User: The target is a glutaredoxin domain-containing protein from Bacillaceae.

Target sequence: MDKEILVYSSNNCSFCAKLKSWLDENNIPYINRDIDVPEIQKEFEKFNIYGIPVIFITDKNTKKTTRIVGFQPDAIKQVLEL

Starting antibody Fv, numbered sequentially along each chain: VH: QVQLVESGGGVVQPGRSLRLSCAASGFTFSKDAMHWVRQTPDRGLEWVAIIYDDGNNKFYADSVKGRFTISRDNYKNTLYLQMNSLRAEDTAVYFCARDVTDYEPGTLHLYWGQGTLVTVSS VL: DIQMTQSPSTLSASVGDRVTITCRASQSIFSYLAWYQQKPGKAPKLLIYKASNLHTGVPSRFSGSGSGTEFTLTISGLQPDDFVTYYCLQYLIGPTFGQGTKVEIK

The predicted pose of the binder on its target:
Amino acid sequence: MDKEILVYSSNNCSFCAKLKSWLDENNIPYINRDIDVPEIQKEFEKFNIYGIPVIFITDKNTKKTTRIVGFQPDAIKQVLEL
Amino acid sequence: QVQLVESGGGVVQPGRSLRLSCAASGFTFSKDAMHWVRQTPDRGLEWVAIIYDDGNNKFYADSVKGRFTISRDNYKNTLYLQMNSLRAEDTAVYFCARDVTDYEPGTLHLYWGQGTLVTVSS
Amino acid sequence: DIQMTQSPSTLSASVGDRVTITCRASQSIFSYLAWYQQKPGKAPKLLIYKASNLHTGVPSRFSGSGSGTEFTLTISGLQPDDFVTYYCLQYLIGPTFGQGTKVEIK
């Protein structure tokens, strides 16, 4: 896949579980960053985003990153050209 | 000096539409998320919507989903709220609020405008 | 949406009293809770962020505590300007205010 997908999520978040299940069902690989971990929580805070999950999709060729906040499967499909 | 000036409020009949504007100055508007928050004397503060700096990530309170649209014009430094299918319960003072990013990370620090009154009545 | 239940709705007290306002979240929000003060006819002002951190310029008589689902704002030694309305606000998953607490003079 020409895109890298980074997911900020929590284990106590139902929309995070929905997103991860949806990605798995569609065979879309991703890197999970667990905000329950204090170091990751500090990293996430720097974005000033008030919603989880947060998905960053980076095109490996152009290096352009698209941010998607919340569980938005239609937006993910569009960015991934599915 | 940071300024947020809301406009477009007024009296409107149920089922009609209204568009609120918020003119921003004194900060880099295009770098900050922006909010609409409304208030009534009996229900207090209610968060309505947020739009992130990219203009594409938008979220709405359940009470307004499908009826309200938040948008922004980063060239004009203006935030908008399009309110359709208005109901009596939408009567409130509507505040524009800047999500201040030059504070410590993980701080939800809102800088508020003065508000504009929307009255939905027959 | 995360529901925030704020109590009490109204609190009667005297100058110098210690008062406590509570907010309960419907699910864990870690420490992503703020407290706002609002005077009549004015925009809300931030008092406390991340549950316990005093915002710049806020008097030390204000303190916040809690994590997870239960949070408290304590005002030690109420002053005349403190007889106003207070709101909690969660900001982990879409901001949600509590119903507010009006602090009234006894």

Every structure and binding outcome here comes from computation rather than experimental measurement.

Is binding enhanced by changing light-chain isoleucine 93 to glutamine, in CDR-L3?

Reply: Yes, it is predicted to be enhanced. Ile93 only rests against the target's Ile52. Gln93 keeps that contact, reaches the neighbouring Gly51 and hydrogen-bonds to the backbone of Ile52. An amide probably suits this loop because it can pair with backbone groups that a hydrocarbon cannot. This variant becomes the parent.

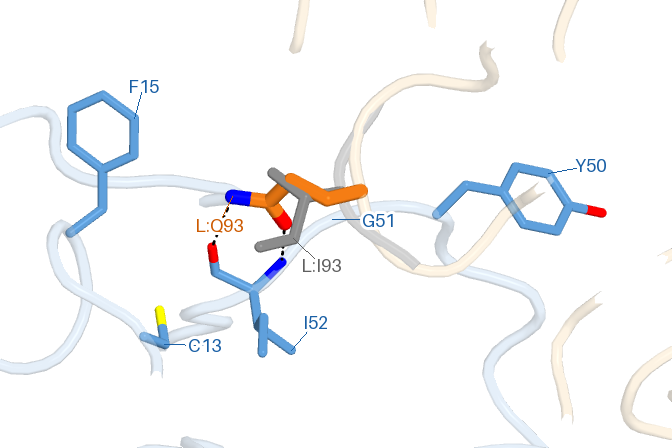
Light-chain isoleucine 93 to glutamine beside target Tyr50, Gly51 and Ile52, with the old side chain gray, the new one orange and target residues blue. Here and below, any dashes link polar atoms that lie close in one sampled model; the description keeps to bonds found in a majority of the models.

User: Should I expect heavy-chain glycine 106 to lysine, in CDR-H3, to leave binding intact or change it?

Reply: Expect a change for the better. Gly106 offers only a backbone hydrogen bond to target Asn48. Lys106 keeps it, lies against target Glu45 and hydrogen-bonds to the backbone of target Ile49. Heavy-chain Asp99, Thr101 and Pro105 also engage Asn48, although light-chain Gln93 loses its new hydrogen bond. The long side chain seems to help seat CDR-H3. This is the new parent.

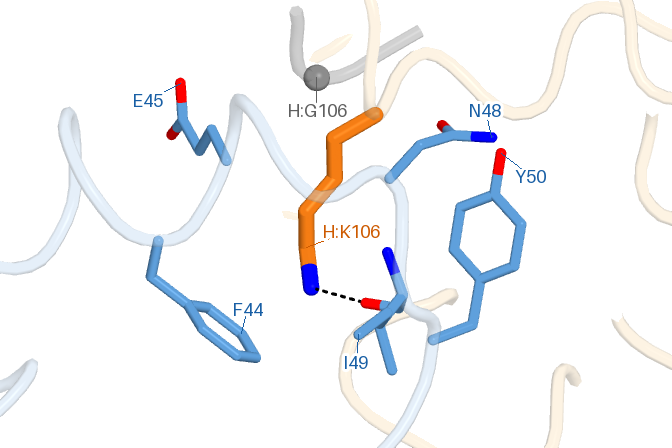
Heavy-chain glycine 106 to lysine, with target Glu45, Asn48, Ile49 and Tyr50.

User: How does a variant with heavy-chain threonine 107 to valine and light-chain tyrosine 32 to serine fare against the parent?

Reply: It is predicted to fare much worse, with no reliable bound arrangement. Thr107 only grazes target Asn48, whereas Tyr32, in CDR-L1, covers the target's helical Gln41 and Glu45 and hydrogen-bonds to Glu45. Serine is probably too short to do the same, but this pair cannot separate the two effects. The parent stays.

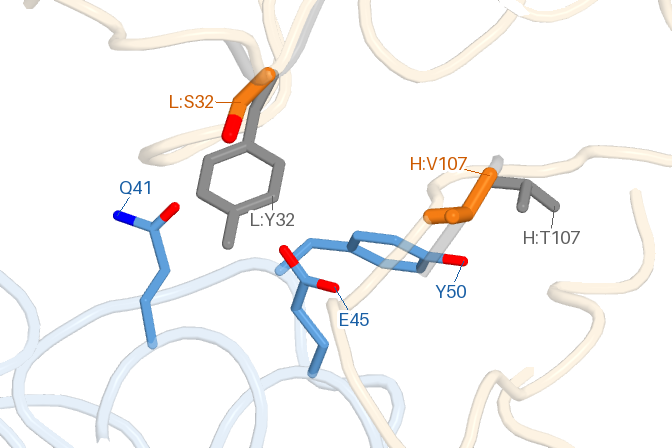
Heavy-chain threonine 107 to valine and light-chain tyrosine 32 to serine, laid onto the parent's pose, with target Gln41, Glu45 and Tyr50.

User: How is recognition affected by light-chain tyrosine 91 to phenylalanine together with light-chain leucine 92 to phenylalanine?

Reply: Predicted recognition improves greatly. In CDR-L3, Phe91 sits against target Tyr50 as the tyrosine does. Phe92 trades leucine's contact with target Ile52, and a backbone hydrogen bond with Gly51, for contact with target Ile35. Light-chain Gln93 regains its bond to the Ile52 backbone. Better nonpolar packing is a plausible cause, though neither substitution can be credited alone. Both pass into the parent.

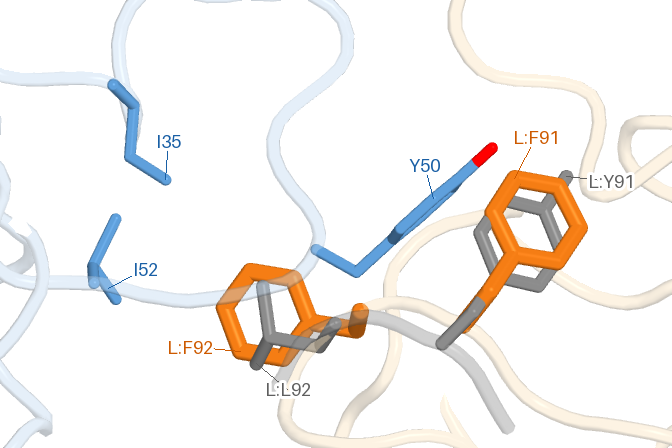
Light-chain tyrosine 91 to phenylalanine and leucine 92 to phenylalanine, with target Ile35, Tyr50 and Ile52.

User: Suppose heavy-chain lysine 106 to glycine were introduced. What would happen to binding?

Reply: It is predicted to weaken sharply. The parent's lysine lies against target Glu45 and Tyr50 and hydrogen-bonds with Asn48 and Ile49, while glycine merely brushes Glu45 and Asn48. Heavy-chain Asp99 and Leu108 lose hydrogen bonds too, which suggests that lysine supports the surrounding loop. Lys106 is kept.

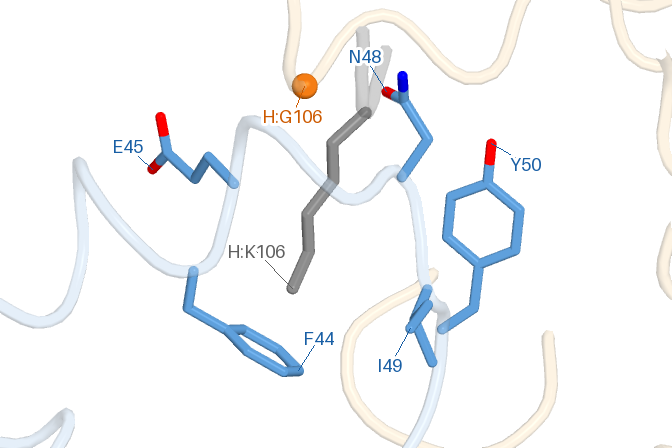
Heavy-chain lysine 106 to glycine, with target Glu45, Asn48, Ile49 and Tyr50.

User: Is binding enhanced by heavy-chain tyrosine 52 to aspartate, in CDR-H2?

Reply: No, predicted binding is greatly diminished. Tyr52 leans on target Ile49 and hydrogen-bonds to the backbone of target Tyr50. Aspartate exchanges these for a salt bridge with target Arg67, and light-chain Gln93 loses its backbone partner. Heavy-chain Asp53 and Asp54 already pair with that arginine, so another acid probably adds little. Tyr52 stays.

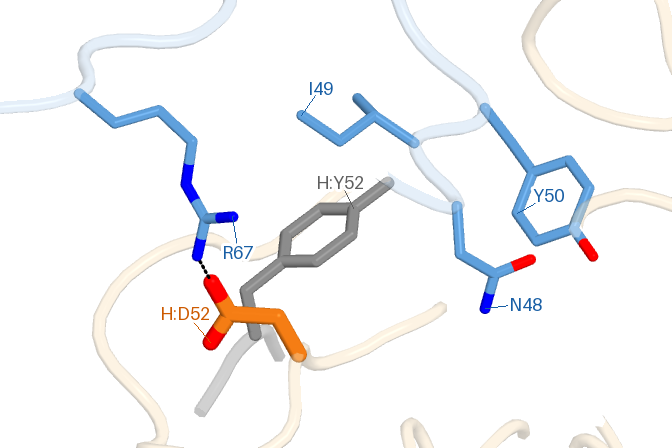
Heavy-chain tyrosine 52 to aspartate, with target Ile49, Tyr50 and Arg67.

User: Should I expect heavy-chain leucine 108 to serine, with light-chain proline 95 to alanine, to leave binding intact or change it?

Reply: Expect a large change for the worse. Leu108, in CDR-H3, presses on target Tyr50 and bonds to it through its own backbone. Serine hardly reaches it, and heavy-chain Lys106 loses touch with it too. Light-chain position 95 is marginal to Tyr50 either way. The lost leucine is the likelier cause, though it is not isolated. Neither substitution is kept.

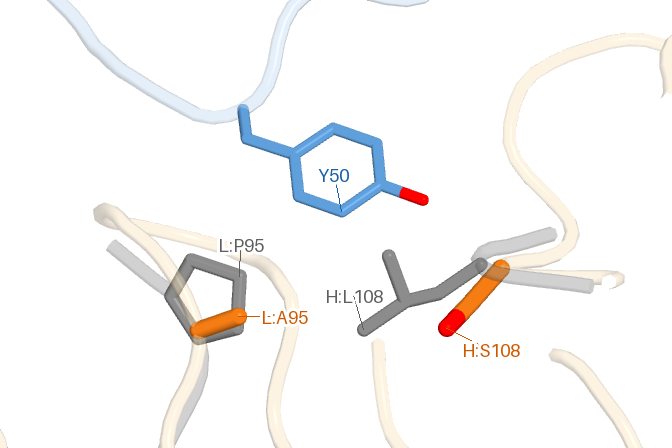
Heavy-chain leucine 108 to serine and light-chain proline 95 to alanine, with target Tyr50.

User: How does light-chain tyrosine 32 to glycine compare with the parent?

Reply: It fares far worse in the predictions, which settle on no dependable complex. Glycine removes the ring lying over target Gln41 and Glu45, along with the hydroxyl that bonds to Glu45. Losing Tyr32 is enough by itself here, so it may also explain the earlier variant carrying serine. The tyrosine remains.

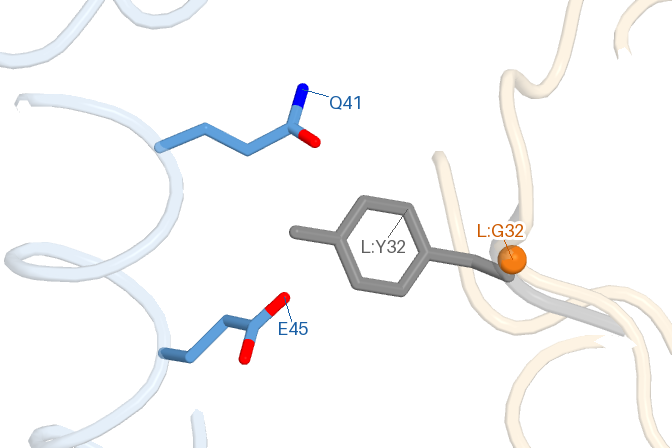
Light-chain tyrosine 32 to glycine, laid onto the parent's pose, with target Gln41 and Glu45.

User: What does heavy-chain tyrosine 52 to tryptophan do to recognition?

Reply: Predicted recognition suffers badly, and no convincing pose emerges. Tryptophan is aromatic, but it is bulkier and lacks tyrosine's hydroxyl. It probably cannot both fit against target Ile49 and reach the backbone of target Tyr50. The parent is unchanged.

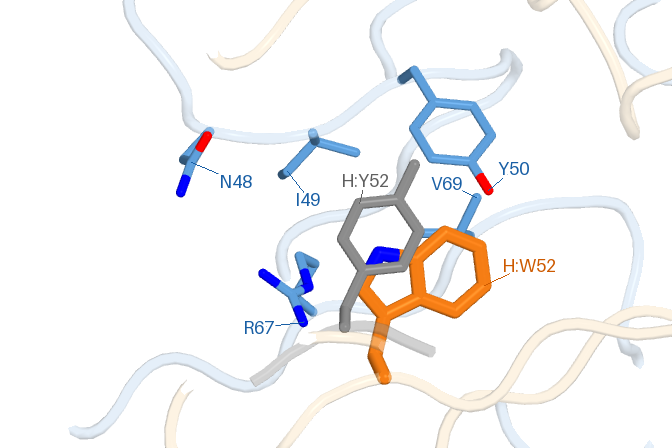
Heavy-chain tyrosine 52 to tryptophan, with target Ile49, Tyr50, Arg67 and Val69.

User: Suppose heavy-chain isoleucine 50 to valine were introduced, in CDR-H2. What would happen?

Reply: Binding is predicted to weaken. Isoleucine touches target Tyr50, while valine, one carbon smaller, makes no lasting contact with the target. Heavy-chain Phe59 and light-chain Pro95 gain contact with that tyrosine, but apparently do not make up the loss. Ile50 is retained.

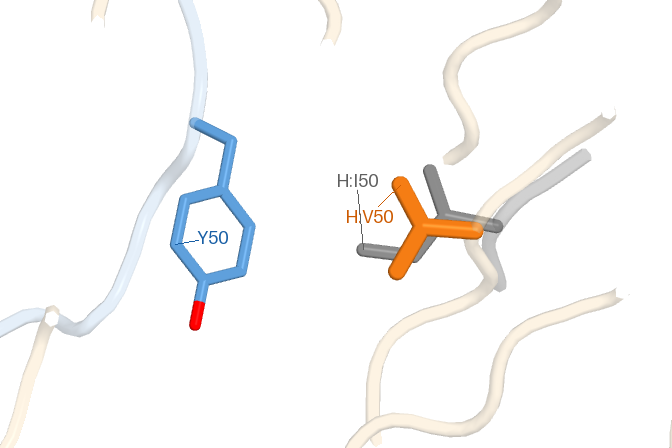
Heavy-chain isoleucine 50 to valine, with target Tyr50.

User: Is binding enhanced by heavy-chain proline 105 to aspartate, in CDR-H3?

Reply: No, it is predicted to be much diminished. Pro105 nestles against target Glu45, Lys46 and Asn48. With aspartate the pose shifts, placing this residue against target Pro73 and near the like-charged Asp74. Heavy-chain Asp99 and Lys106 lose their bonds to Asn48. Proline's rigidity may shape the loop, and an acid may be unwelcome beside Glu45. Pro105 stays.

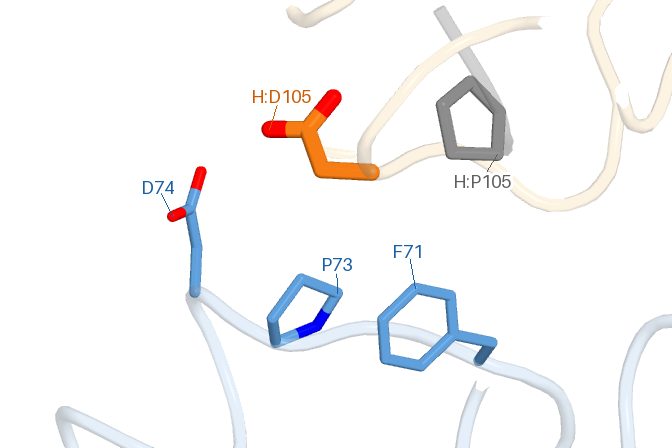
Heavy-chain proline 105 to aspartate, with the parent laid onto the new pose, beside target Phe71, Pro73 and Asp74.

User: Should I expect heavy-chain aspartate 54 to leucine, in CDR-H2, to leave binding intact or change it?

Reply: Expect it to become much worse. Asp54 forms a salt bridge with Arg67 on a target strand. Leucine cannot pair with that charge and finds no stable contact, and heavy-chain Asn57 loses its hydrogen bond to the Arg67 backbone. The acid appears to help hold CDR-H2 against the strand, and it is kept.

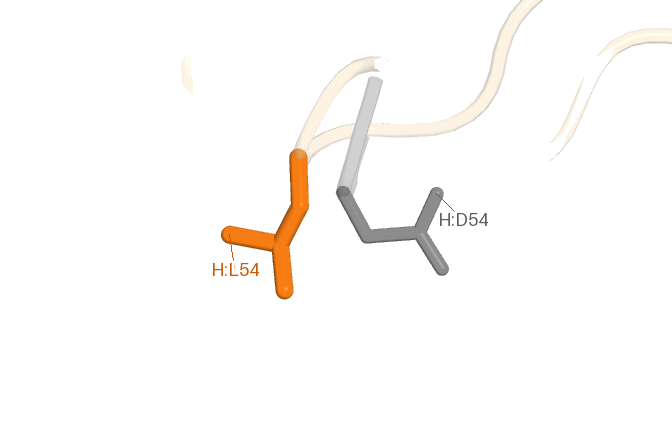
Heavy-chain aspartate 54 to leucine, with the parent laid onto the new pose and no target residue close enough to draw.

User: How does heavy-chain aspartate 53 to asparagine fare against the parent?

Reply: It is predicted to fare far worse, without a trustworthy docked position. Asp53 also forms a salt bridge with target Arg67. Asparagine has nearly the same shape but is neutral, so the charge itself probably matters, even with heavy-chain Asp54 next door. The parent keeps Asp53.

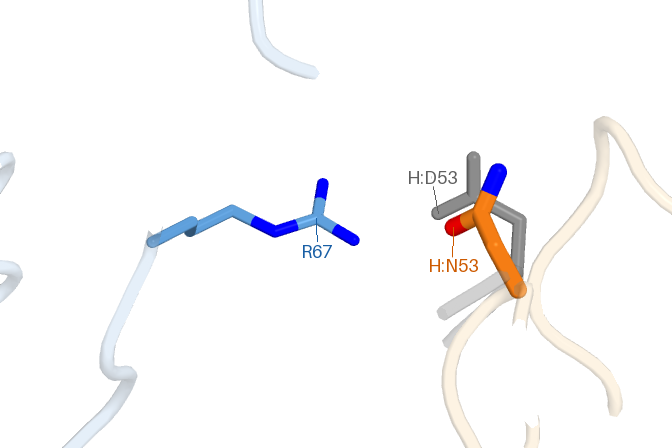
Heavy-chain aspartate 53 to asparagine, laid onto the parent's pose, with target Arg67.

User: What is the effect on recognition of heavy-chain tyrosine 52 to phenylalanine plus heavy-chain asparagine 57 to threonine?

Reply: Predicted recognition suffers severely, leaving no well-defined complex. Phenylalanine lacks the hydroxyl for bonding to the backbone of target Tyr50. Asn57, also in CDR-H2, hydrogen-bonds to the backbone of target Arg67 and Val69, which threonine may be unable to span. Either loss could be responsible, and neither substitution is adopted.

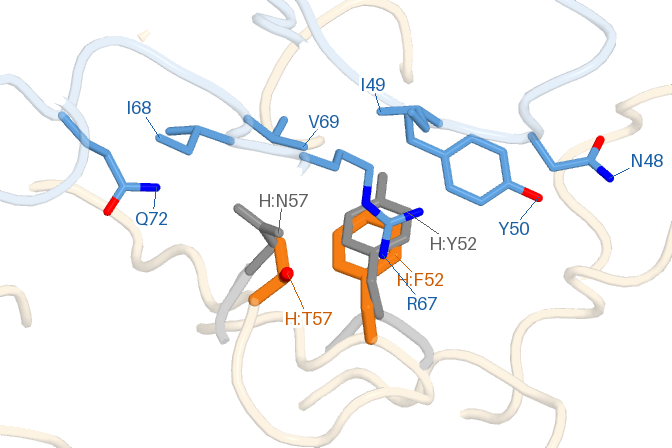
Heavy-chain tyrosine 52 to phenylalanine and asparagine 57 to threonine, with target Ile49, Tyr50, Arg67 and Val69.

User: Suppose heavy-chain isoleucine 50 to glycine and light-chain phenylalanine 91 to tryptophan were introduced together. What would happen?

Reply: Predicted binding would weaken greatly. Both original residues touch target Tyr50. Trp91 still does, but Gly50 has no side chain to offer, and heavy-chain Leu108 loses its backbone bond to the tyrosine. This fits the result with valine, although the larger tryptophan may contribute too. The parent stands.

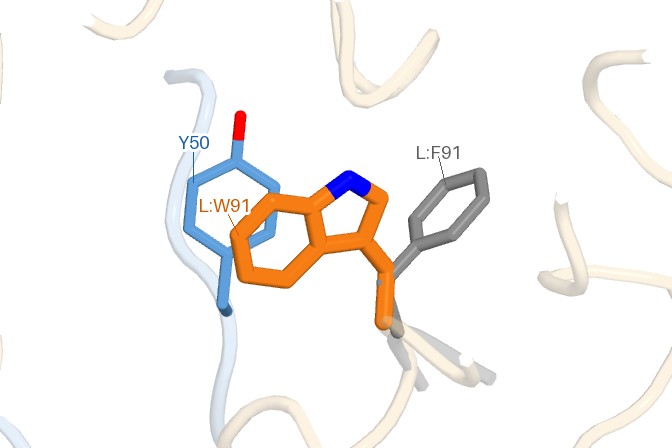
Light-chain phenylalanine 91 to tryptophan, with target Tyr50.

User: Is binding enhanced by light-chain phenylalanine 91 to methionine?

Reply: No, the prediction is strongly diminished binding. Methionine touches target Tyr50 just as phenylalanine does, so the contacts do not explain the drop. A flat, rigid ring may simply fit there better than a flexible chain. Phe91 is retained.

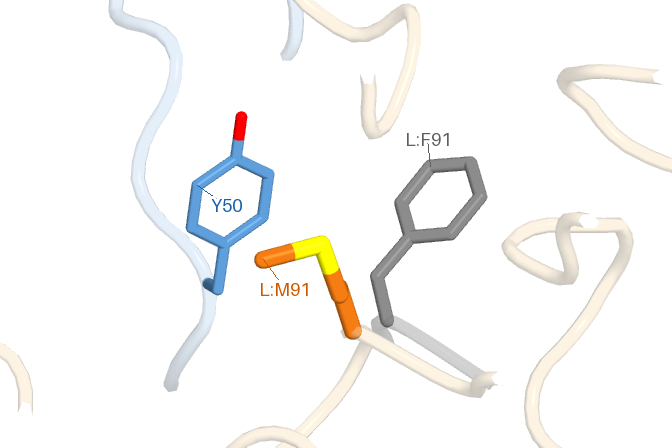
Light-chain phenylalanine 91 to methionine, with target Tyr50.

User: Should I expect heavy-chain leucine 108 to tyrosine to leave binding intact or change it?

Reply: Expect a steep change for the worse, with no credible binding pose. Leu108 fits against target Tyr50 and hydrogen-bonds to it through the backbone, and a larger ring may crowd that space. Together with the variant carrying serine, this suggests a need for a medium-sized nonpolar side chain. Leu108 stays.

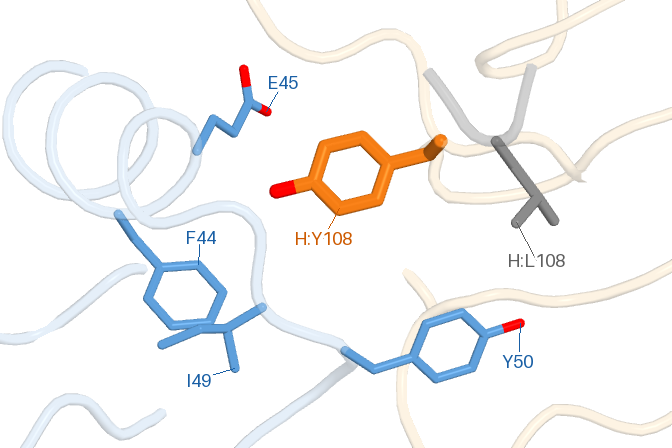
Heavy-chain leucine 108 to tyrosine, with target Phe44, Glu45, Ile49 and Tyr50.

User: Which design is best overall?

Reply: It is the current parent, which combines heavy-chain glycine 106 to lysine with light-chain tyrosine 91 to phenylalanine, leucine 92 to phenylalanine and isoleucine 93 to glutamine. It is predicted to bind far better than the starting antibody, with a confidently modelled interface.

Final sequence: VH: QVQLVESGGGVVQPGRSLRLSCAASGFTFSKDAMHWVRQTPDRGLEWVAIIYDDGNNKFYADSVKGRFTISRDNYKNTLYLQMNSLRAEDTAVYFCARDVTDYEPKTLHLYWGQGTLVTVSS VL: DIQMTQSPSTLSASVGDRVTITCRASQSIFSYLAWYQQKPGKAPKLLIYKASNLHTGVPSRFSGSGSGTEFTLTISGLQPDDFVTYYCLQFFQGPTFGQGTKVEIK

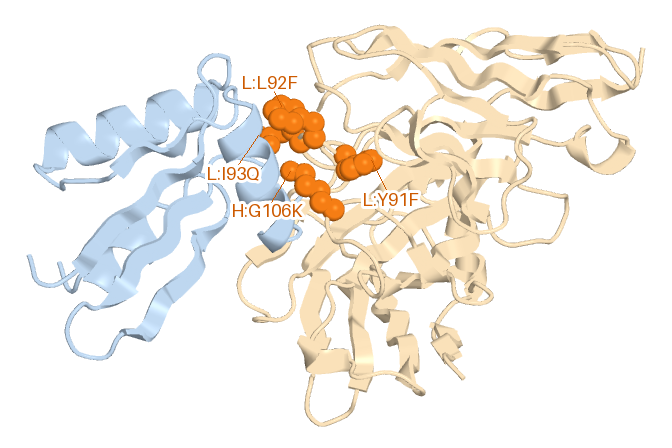
The whole final complex, with the target pale blue, the binder pale orange and side chains that differ from the start as orange spheres.

User: What does this target want from a binder?

Reply: The predictions favor a close-fitting enclosure for target Tyr50, built from heavy-chain His35, Ile50, Asp99 and Leu108 and light-chain Phe91. Around that loop they favor side chains that hydrogen-bond to the target's backbone: heavy-chain Tyr52 and Lys106, and light-chain Gln93. Light-chain Phe92 adds a nonpolar contact with target Ile35, though its benefit is seen only alongside Phe91.

On the target's strand, they favor acids at heavy-chain 53 and 54 for Arg67, with heavy-chain Asn57 bonding along the backbone. On its helix, they favor light-chain Tyr32 over Gln41 and Glu45 and the compact heavy-chain Pro105, while light-chain Lys50 pairs with Glu45.

They disfavor shrinking or enlarging the side chains around target Tyr50, replacing the ring at light-chain 91 with a flexible chain, neutralizing either acid facing Arg67, or putting an acid at heavy-chain 105. They also disfavor giving up light-chain Tyr32 or heavy-chain Tyr52, each of which supplies packing and a hydrogen bond from one side chain.